Substitutions in an antibody Fv against an ArsR family regulator

This site on a bacterial ArsR family transcriptional regulator mixes exposed hydrophobic side chains with glutamates, lysine and arginine, across helices, strands and loops. A binder has to cover the nonpolar surface while leaving the charges paired or in water. All structures and binding outcomes here are computed, and none is measured.

Target sequence: MNDICSTNCKTAQLIAANRKKISRYKNFSKAVVFYKLLGNQTRQKILLILIKSELCVCDIAESINLSVPATSQQLKMLKQAGILVQRNTGKMVYYSFANLEVEGVITSLLSNIIEKI

Starting Fv: VH: DVQLQESGPSLVKPSQTLSLTCSVTGDSVTRIYWSWIRKFPGNRLEYMGYVTNKGGTYYNPSLKSRISITRDTSKNQYYLDLNSVTTEDTATYYCANHNFTYWGQGTLVTVSA VL: DIVLTQSPATLSVTPGNSVSLSCRASQSVDIQLHWYQQKSHESPRLLIKFASFLQSGIPSRFSGSGSGTDFTLSINSVETEDFGMYFCQQVLQKPFTFGGGTKLEIK

The predicted pose of the binder on its target:
């Protein structure tokens, strides 16, 4: 009988503290949705080109070589998740990042962190 | 297409409230965050704060309770109020959008007795 | 607050020559650094986002590099319209502080 796992390697206080940290974090589901949105090559292409400029749907579609309806569907997913915002002006619909914090994190992932791993 | 224009008094007496308006055309004050920045004599820039798309605010702690940023969605305007001004608040005041791609022309406000 | 130190304070250059402007942060800001140009009687103009992303409509002679604490704005073959003030801004941590600026002037 080799039941080494019957004893904790750490104190009960550390285990209780860790469980408390987990229970206090309220955003697991939202974070999972966010990470899943980033795990798609088409959406990564969209995000990459939006760093340099706000773009209309047609220009995004042309840049990533995708149909306008398919591109629009991807943009709506990113907007619903709070990553992008749209701006309507006349006949055109433009997309850009919702805020500096989201843009900064995504830019660092795409251009810095991924290159290091 | 997007334009921002600051307006308000160019001269304010010490201890009064400095009040400025940013008029936005080509965009909506409810769509994104909107910022106030100022530039002191001697080319020092200071980020003052913002109002969010949902009406929340952030204020630079250096300005503490002296600053208020509000908006009027029906006029598509947002506002800066800076209370209890001193001569050290003399600066050119700018409004800007959330990613700093659009700035107003700036308005010089002098605080003098 | 994160302090940004720009150097030199003034840089004299003959048009056609290339220059580099430095911005150093008091702590790491990763790539969260913007560069602006401000000419006399104008508002700031965003040149580069996130250390290296040249904004649409900005001439390709402008480029940015760096990460962490040390950042550089480079202008290849300076033109007469490039003279003015240049500011860096960190956008990692509120308040979003600015550097003291570098004045680019004709030699």
């Amino acid at each position: 009988m080799n039941d080494i796992c019957s004893t904790n390697c750490k104190t009960a206080q550390l285990i209780a503290a860790n469980r408390k940290k987990i229970s206090r974090y309220k955003n697991f589901s939202k974070a999972v949705v966010f990470y899943k949105l980033l795990g798609n090559q088409t959406r990564q292409k969209i995000l990459l080109i939006l760093i340099k400029s706000e773009l209309c749907v047609c220009d995004i579609a042309e840049s990533i070589n995708l149909s306008v309806p398919a591109t629009s569907q991807q943009l709506k997913m990113l907007k619903q998740a709070g990553i992008l915002v749209q701006r309507n002006t006349g006949k055109m619909v433009y997309y850009s990042f919702a805020n500096l914090e989201v843009e900064g994190v995504i830019t660092s992932l795409l251009s810095n962190i991924i290159e290091k791993i | 297409d997007v334009q921002l224009q600051e307006s308000g008094p160019s001269l304010v007496k010490p201890s009064q409230t400095l009040s400025l308006t940013c008029s936005v055309t080509g965009d909506s004050v409810t769509r994104i965050y909107w910022s106030w920045i100022r530039k002191f004599p001697g080319n020092r820039l200071e980020y003052m704060g913002y109002v969010t798309n949902k009406g929340g605010t952030y204020y630079n702690p250096s300005l503490k309770s002296r600053i208020s940023i509000t908006r009027d969605t029906s006029k598509n305007q947002y506002y800066l109020d800076l209370n209890s001004v001193t001569t050290e608040d003399t600066a050119t005041y700018y409004c800007a959008n959330h990613n700093f791609t659009y700035w107003g022309q700036g308005t010089l406000v002098t605080v003098s007795a | 607050d994160i302090v940004l130190t720009q150097s030199p304070a003034t840089l004299s250059v003959t048009p056609g020559n290339s220059v580099s402007l430095s911005c150093r942060a008091s702590q790491s800001v990763d790539i969260q650094l913007h560069w602006y140009q401000q000419k006399s009687h104008e508002s700031p103009r965003l040149l580069i986002k996130f250390a290296s992303f040249l904004q649409s409509g900005i001439p390709s002679r402008f480029s940015g590099s760096g990460s962490g604490t040390d950042f550089t704005l480079s202008i290849n073959s300076v033109e007469t319209e490039d003279f003015g003030m240049y500011f860096c801004q960190q956008v990692l941590q509120k308040p979003f502080t600015f550097g003291g600026g570098t004045k680019l002037e004709i030699k």

HC and LC mark the binder's heavy and light chains, and numbering is sequential along each chain. At the start, HC residues gather around target Arg87, while HC Phe100, LC Val91 and LC Phe96 meet target Leu100. LC Phe50 and Phe53 lie along the helix bearing target Thr107.

The first mutant takes HC glycine 26 to glutamine and HC tyrosine 33 to glutamate: a predicted improvement on the starting design. HC Gln26 keeps the backbone hydrogen bond to target Arg87 and adds a bond to target Thr89. HC Tyr33 only grazes target Asn99, whereas the glutamate sits near the like charge of target Glu101. Elsewhere, LC Lys94 gains a salt bridge to that same target residue, and HC Asp1 approaches target Glu54. The new bonds may outweigh the repulsions. Both substitutions enter the current lead.

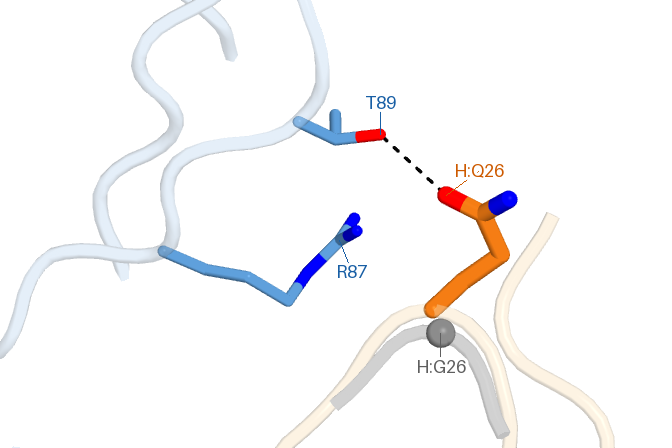
HC glycine 26 to glutamine beside target Arg87 and Thr89, with the old residue gray, the new orange and the target blue. These views use one predicted model apiece and draw its polar contacts as dashes; a bond that most other predictions lack is treated as absent in the text.

The next mutant returns HC glutamate 33 to tyrosine and changes LC phenylalanine 50 to leucine. Of the two designs, the current lead is predicted to bind far better. LC Phe50 rests on target Glu103, Gly104 and Thr107, and leucine may cover that patch poorly. The mutant cannot be placed reliably, so its contacts are unknown.

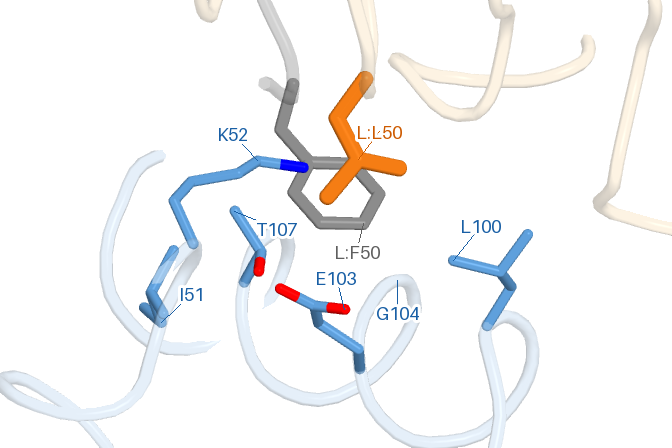
LC phenylalanine 50 to leucine, with target Glu103, Gly104 and Thr107.

Introduced together, LC aspartate 30 to asparagine and LC glutamine 32 to histidine improve predicted binding. LC Asp30 hydrogen-bonds to target Ser108 and Asn112, and LC Gln32 to the backbone of target Gly104. Their replacements only brush the helix, although LC Lys49 now packs against target Glu103. The contacts do not readily explain the gain. Both substitutions carry forward.

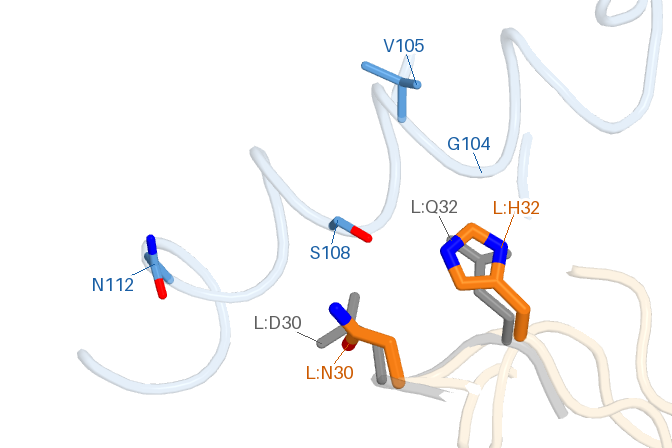
LC glutamine 32 to histidine and aspartate 30 to asparagine, with target Gly104, Val105, Ser108 and Asn112.

Relative to the current lead, HC glutamine 26 to glycine with LC histidine 32 to phenylalanine is expected to bind far worse. The backbone bond to target Arg87 survives, and LC Phe32 presses on target Gly104 where histidine hardly touches. A nonpolar ring may be unwelcome against the helix backbone, but no lost contact accounts for the drop.

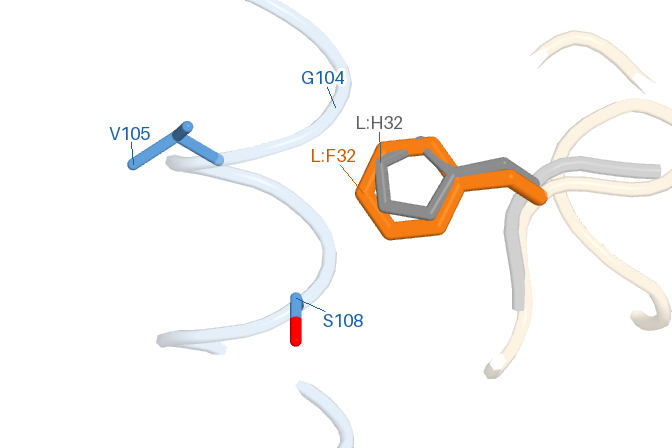
LC histidine 32 to phenylalanine, with target Gly104, Val105 and Ser108.

HC arginine 31 to leucine with LC glutamine 55 to arginine gives a large computed regression. Leucine keeps contact with target Arg87 and removes a like charge, but HC Gln26 loses its bond there. In the lead, LC Gln55 bonds to the backbone of target Ile51 and lies against target Lys52. Arginine only skims that lysine, perhaps repelled by it. LC Lys49 picks up a bond to target Ile51 but stops packing against target Glu103.

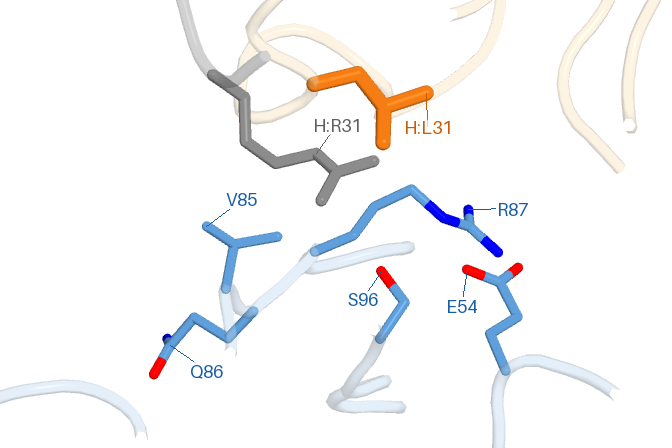
HC arginine 31 to leucine, with target Val85, Gln86 and Arg87.

Between the current lead and a mutant with HC arginine 31 to threonine and HC glutamate 33 to serine, neither is the clearly better predicted binder. Threonine gives up contact with target Arg87, serine finds no steady partner, and the LC Lys94 salt bridge disappears. In possible compensation, HC Ile32 settles on target Val85 and HC Tyr102 bonds to target Glu54. The lead stays.

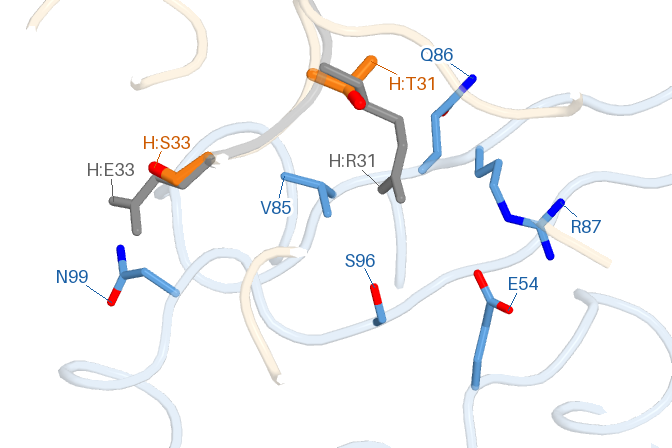
HC arginine 31 to threonine and glutamate 33 to serine, with target Val85, Gln86, Arg87 and Asn99.

Changing LC isoleucine 31 to valine and LC phenylalanine 50 to arginine is a large setback for modelled binding. In the lead, both side chains lie against target Thr107 and its neighbors, but the mutant has no dependable bound structure. Shortening one and replacing the other's ring with a flexible cation plausibly spoils the fit, even with target Glu103 available as a charge partner.

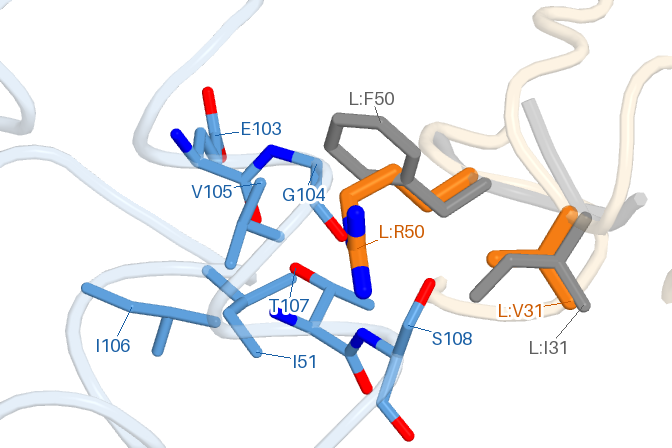
LC phenylalanine 50 to arginine and isoleucine 31 to valine, overlaid on the earlier design's pose, with target Glu103, Thr107 and Ser108.

Compared with the current lead, LC phenylalanine 50 to histidine with LC phenylalanine 53 to tyrosine is predicted to bind worse. Histidine gains a hydrogen bond to target Glu103 but no longer covers target Gly104. Tyrosine retains contact with target Ile51 and Thr107, reaches target Lys52 and bonds to target Ser111. Such bonds compete with water and may not repay the lost nonpolar cover.

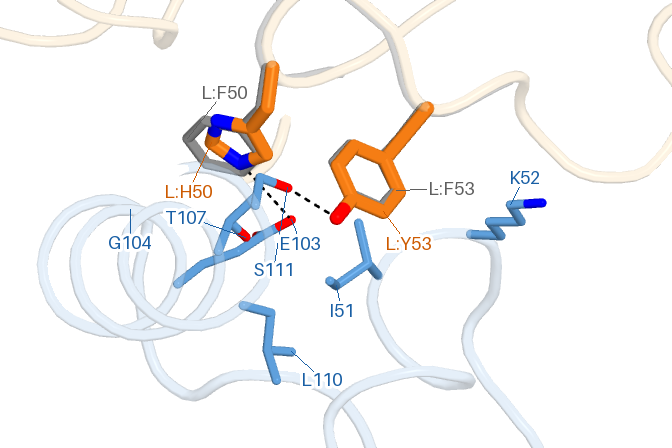
LC phenylalanine 53 to tyrosine and phenylalanine 50 to histidine, with target Ile51, Glu103, Thr107 and Ser111.

Set against HC glutamine 26 to asparagine plus LC phenylalanine 53 to serine, the current lead is by far the better modelled binder. Asparagine preserves the backbone bond to target Arg87. Serine scarcely reaches target Ile51 and Thr107, which the ring covers, and LC Gln55 loses its hold on target Ile51 and Lys52. The missing ring seems the likelier cause.

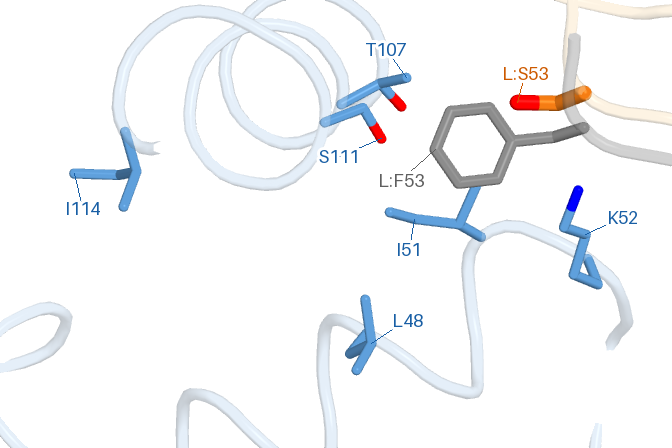
LC phenylalanine 53 to serine, with target Ile51, Lys52 and Thr107.

In this binder, HC aspartate 27 to glutamate with LC phenylalanine 96 to leucine is a predicted setback. The longer acid adds a salt bridge to its contact with target Arg87, and HC Arg31 gains a bond to the backbone of target Gln86. Leucine, however, largely gives up the ring's contact with target Leu100. The two effects cannot be separated here.

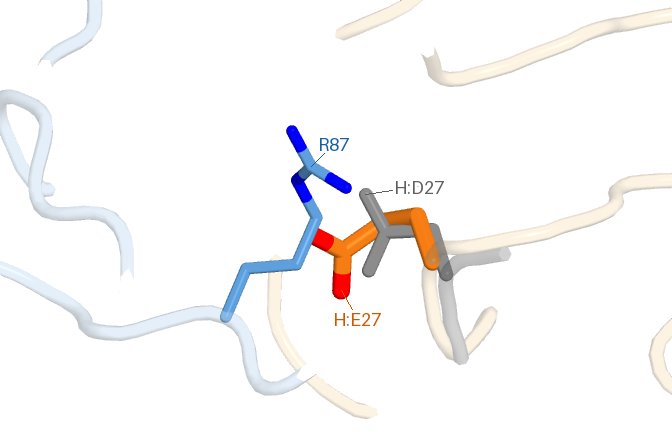
HC aspartate 27 to glutamate, with target Arg87.

Relative to the current lead, HC aspartate 27 to glutamate with LC leucine 54 to arginine is expected to bind worse. This time glutamate touches target Arg87 without a salt bridge, and LC residue 54 remains marginal to target Lys52. Two setbacks sharing HC Glu27 suggest that aspartate fits better, though the contacts do not show why.

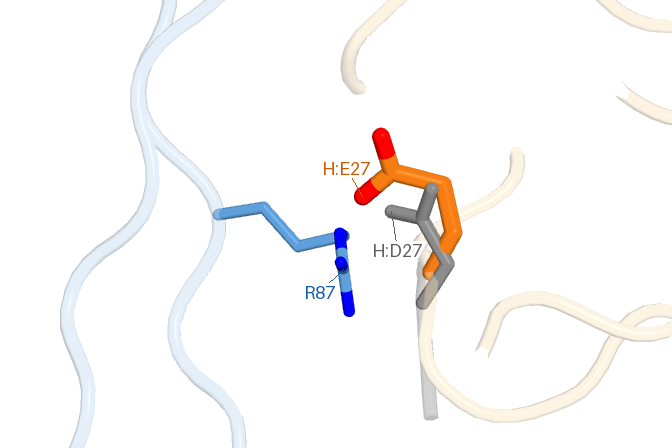
HC aspartate 27 to glutamate beside target Arg87.

HC isoleucine 32 to valine with LC histidine 32 to leucine registers as a large predicted regression. Either HC side chain just grazes target Val85. LC Leu32 sits more firmly on target Gly104 than histidine does, as the earlier phenylalanine also does. This suggests that hydrophobic packing from that position is unhelpful.

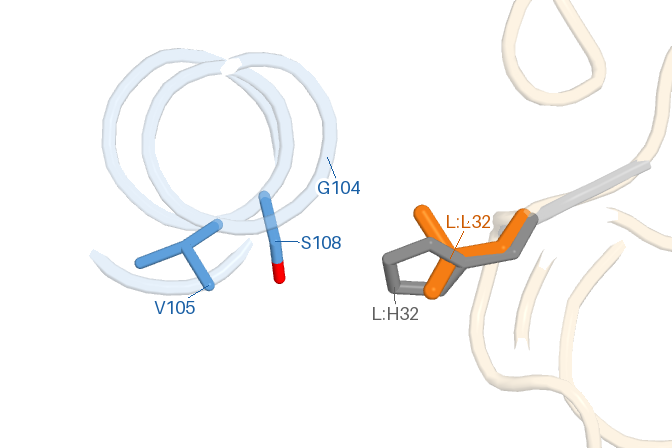
LC histidine 32 to leucine, with target Gly104, Val105 and Ser108.

Another mutant combines LC histidine 32 to serine and LC phenylalanine 50 to leucine. Of the two designs, the current lead is the far better computed binder. No trustworthy pose emerges to compare with the lead's contacts around target Gly104. Both mutants carrying LC Leu50 behave this way, which points to the lost phenyl ring, although serine may contribute.

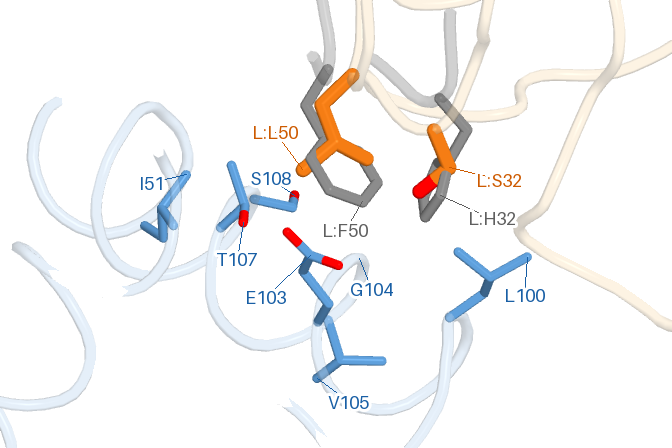
LC phenylalanine 50 to leucine and histidine 32 to serine, with target Glu103, Gly104, Val105 and Thr107.

Introduced into the lead, LC phenylalanine 50 to tryptophan and LC phenylalanine 96 to leucine improve predicted binding. Tryptophan still covers target Glu103, Gly104 and Thr107, extends to target Leu100 and hydrogen-bonds to target Glu103. LC Leu96 loses steady contact with the target, and LC Lys49 trades packing on target Glu103 for a bond to the backbone of target Ile51. The indole probably drives the gain, since it offers a donor without sacrificing aromatic surface. Both substitutions are kept.

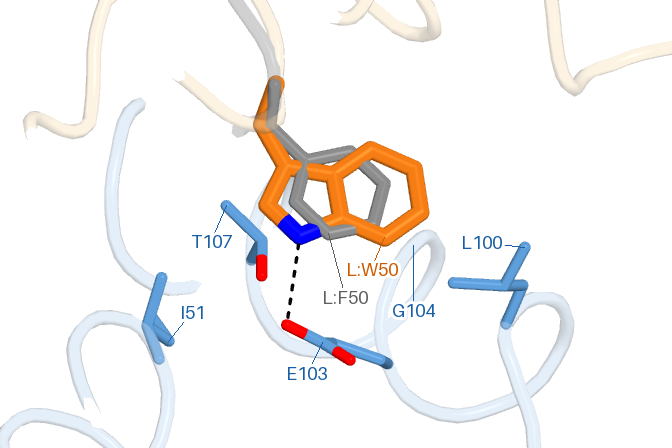
LC phenylalanine 50 to tryptophan, with target Leu100, Glu103, Gly104 and Thr107.

Against this lead, HC isoleucine 32 to serine with LC phenylalanine 53 to valine is predicted to bind far worse. Valine holds target Ile51 and Lys52 but falls short of target Thr107. Serine moves closer to target Val85 and HC His98 bonds to target Ser96, yet HC Asp1 and Arg31 both disengage from target Arg87. Losses on either chain could be responsible.

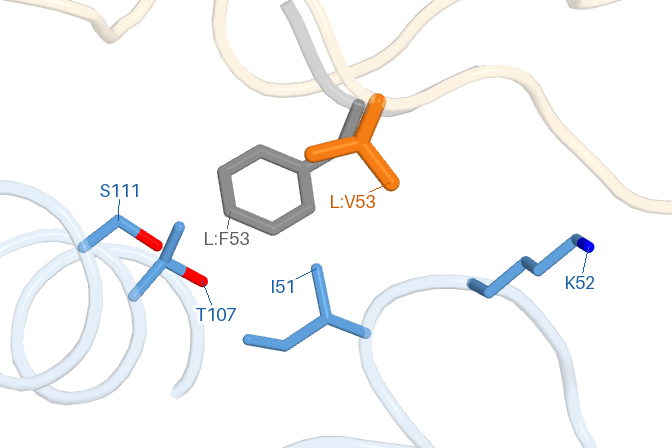
LC phenylalanine 53 to valine, with target Ile51, Lys52 and Thr107.

HC glutamine 26 to histidine with LC serine 56 to valine gives essentially no change in computed binding. Both positions keep their hydrogen bonds, to target Arg87 and Lys52 respectively. These use the binder's backbone, which may explain the tolerance. Valine adds packing on target Lys52 and Ser53 without evident benefit, and the lead stays.

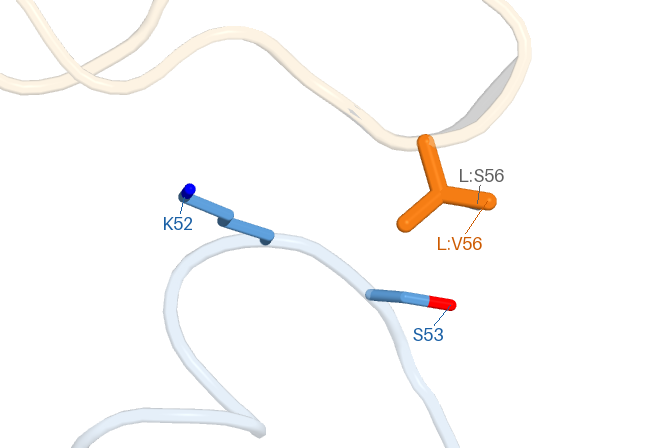
LC serine 56 to valine, with target Lys52 and Ser53.

The best design carries HC Gln26 and Glu33 with LC Asn30, His32, Trp50 and Leu96. Its interface is confidently modelled, and it is predicted to bind far better than the start.

Final Fv: VH: DVQLQESGPSLVKPSQTLSLTCSVTQDSVTRIEWSWIRKFPGNRLEYMGYVTNKGGTYYNPSLKSRISITRDTSKNQYYLDLNSVTTEDTATYYCANHNFTYWGQGTLVTVSA VL: DIVLTQSPATLSVTPGNSVSLSCRASQSVNIHLHWYQQKSHESPRLLIKWASFLQSGIPSRFSGSGSGTDFTLSINSVETEDFGMYFCQQVLQKPLTFGGGTKLEIK

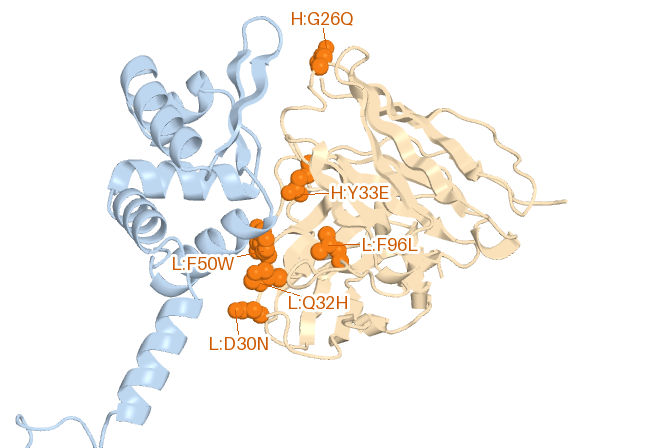
The final complex, with the target pale blue, the binder pale orange and side chains that differ from the start as orange spheres.

The predictions favor aromatic cover of the target helix: tryptophan at LC 50 over target Leu100, Glu103, Gly104 and Thr107, and phenylalanine at LC 53 spanning target Ile51 and Thr107. Around these, LC Lys49 and Lys94 pair with target Glu103 and Glu101, LC Gln55 and Ser56 bond to the target backbone, and HC Phe100 and LC Val91 cover target Leu100. HC Asp1, Asp27 and the backbone of HC 26 hold target Arg87, and histidine is favored at LC 32 alongside LC Asn30.

The predictions disfavor leucine, arginine or histidine at LC 50, small residues at LC 53, nonpolar bulk at LC 32 and a longer acid at HC 27. Because every mutant carries paired substitutions, these preferences remain inferences. Added hydrogen bonds or salt bridges look most promising where the aromatic cover is preserved.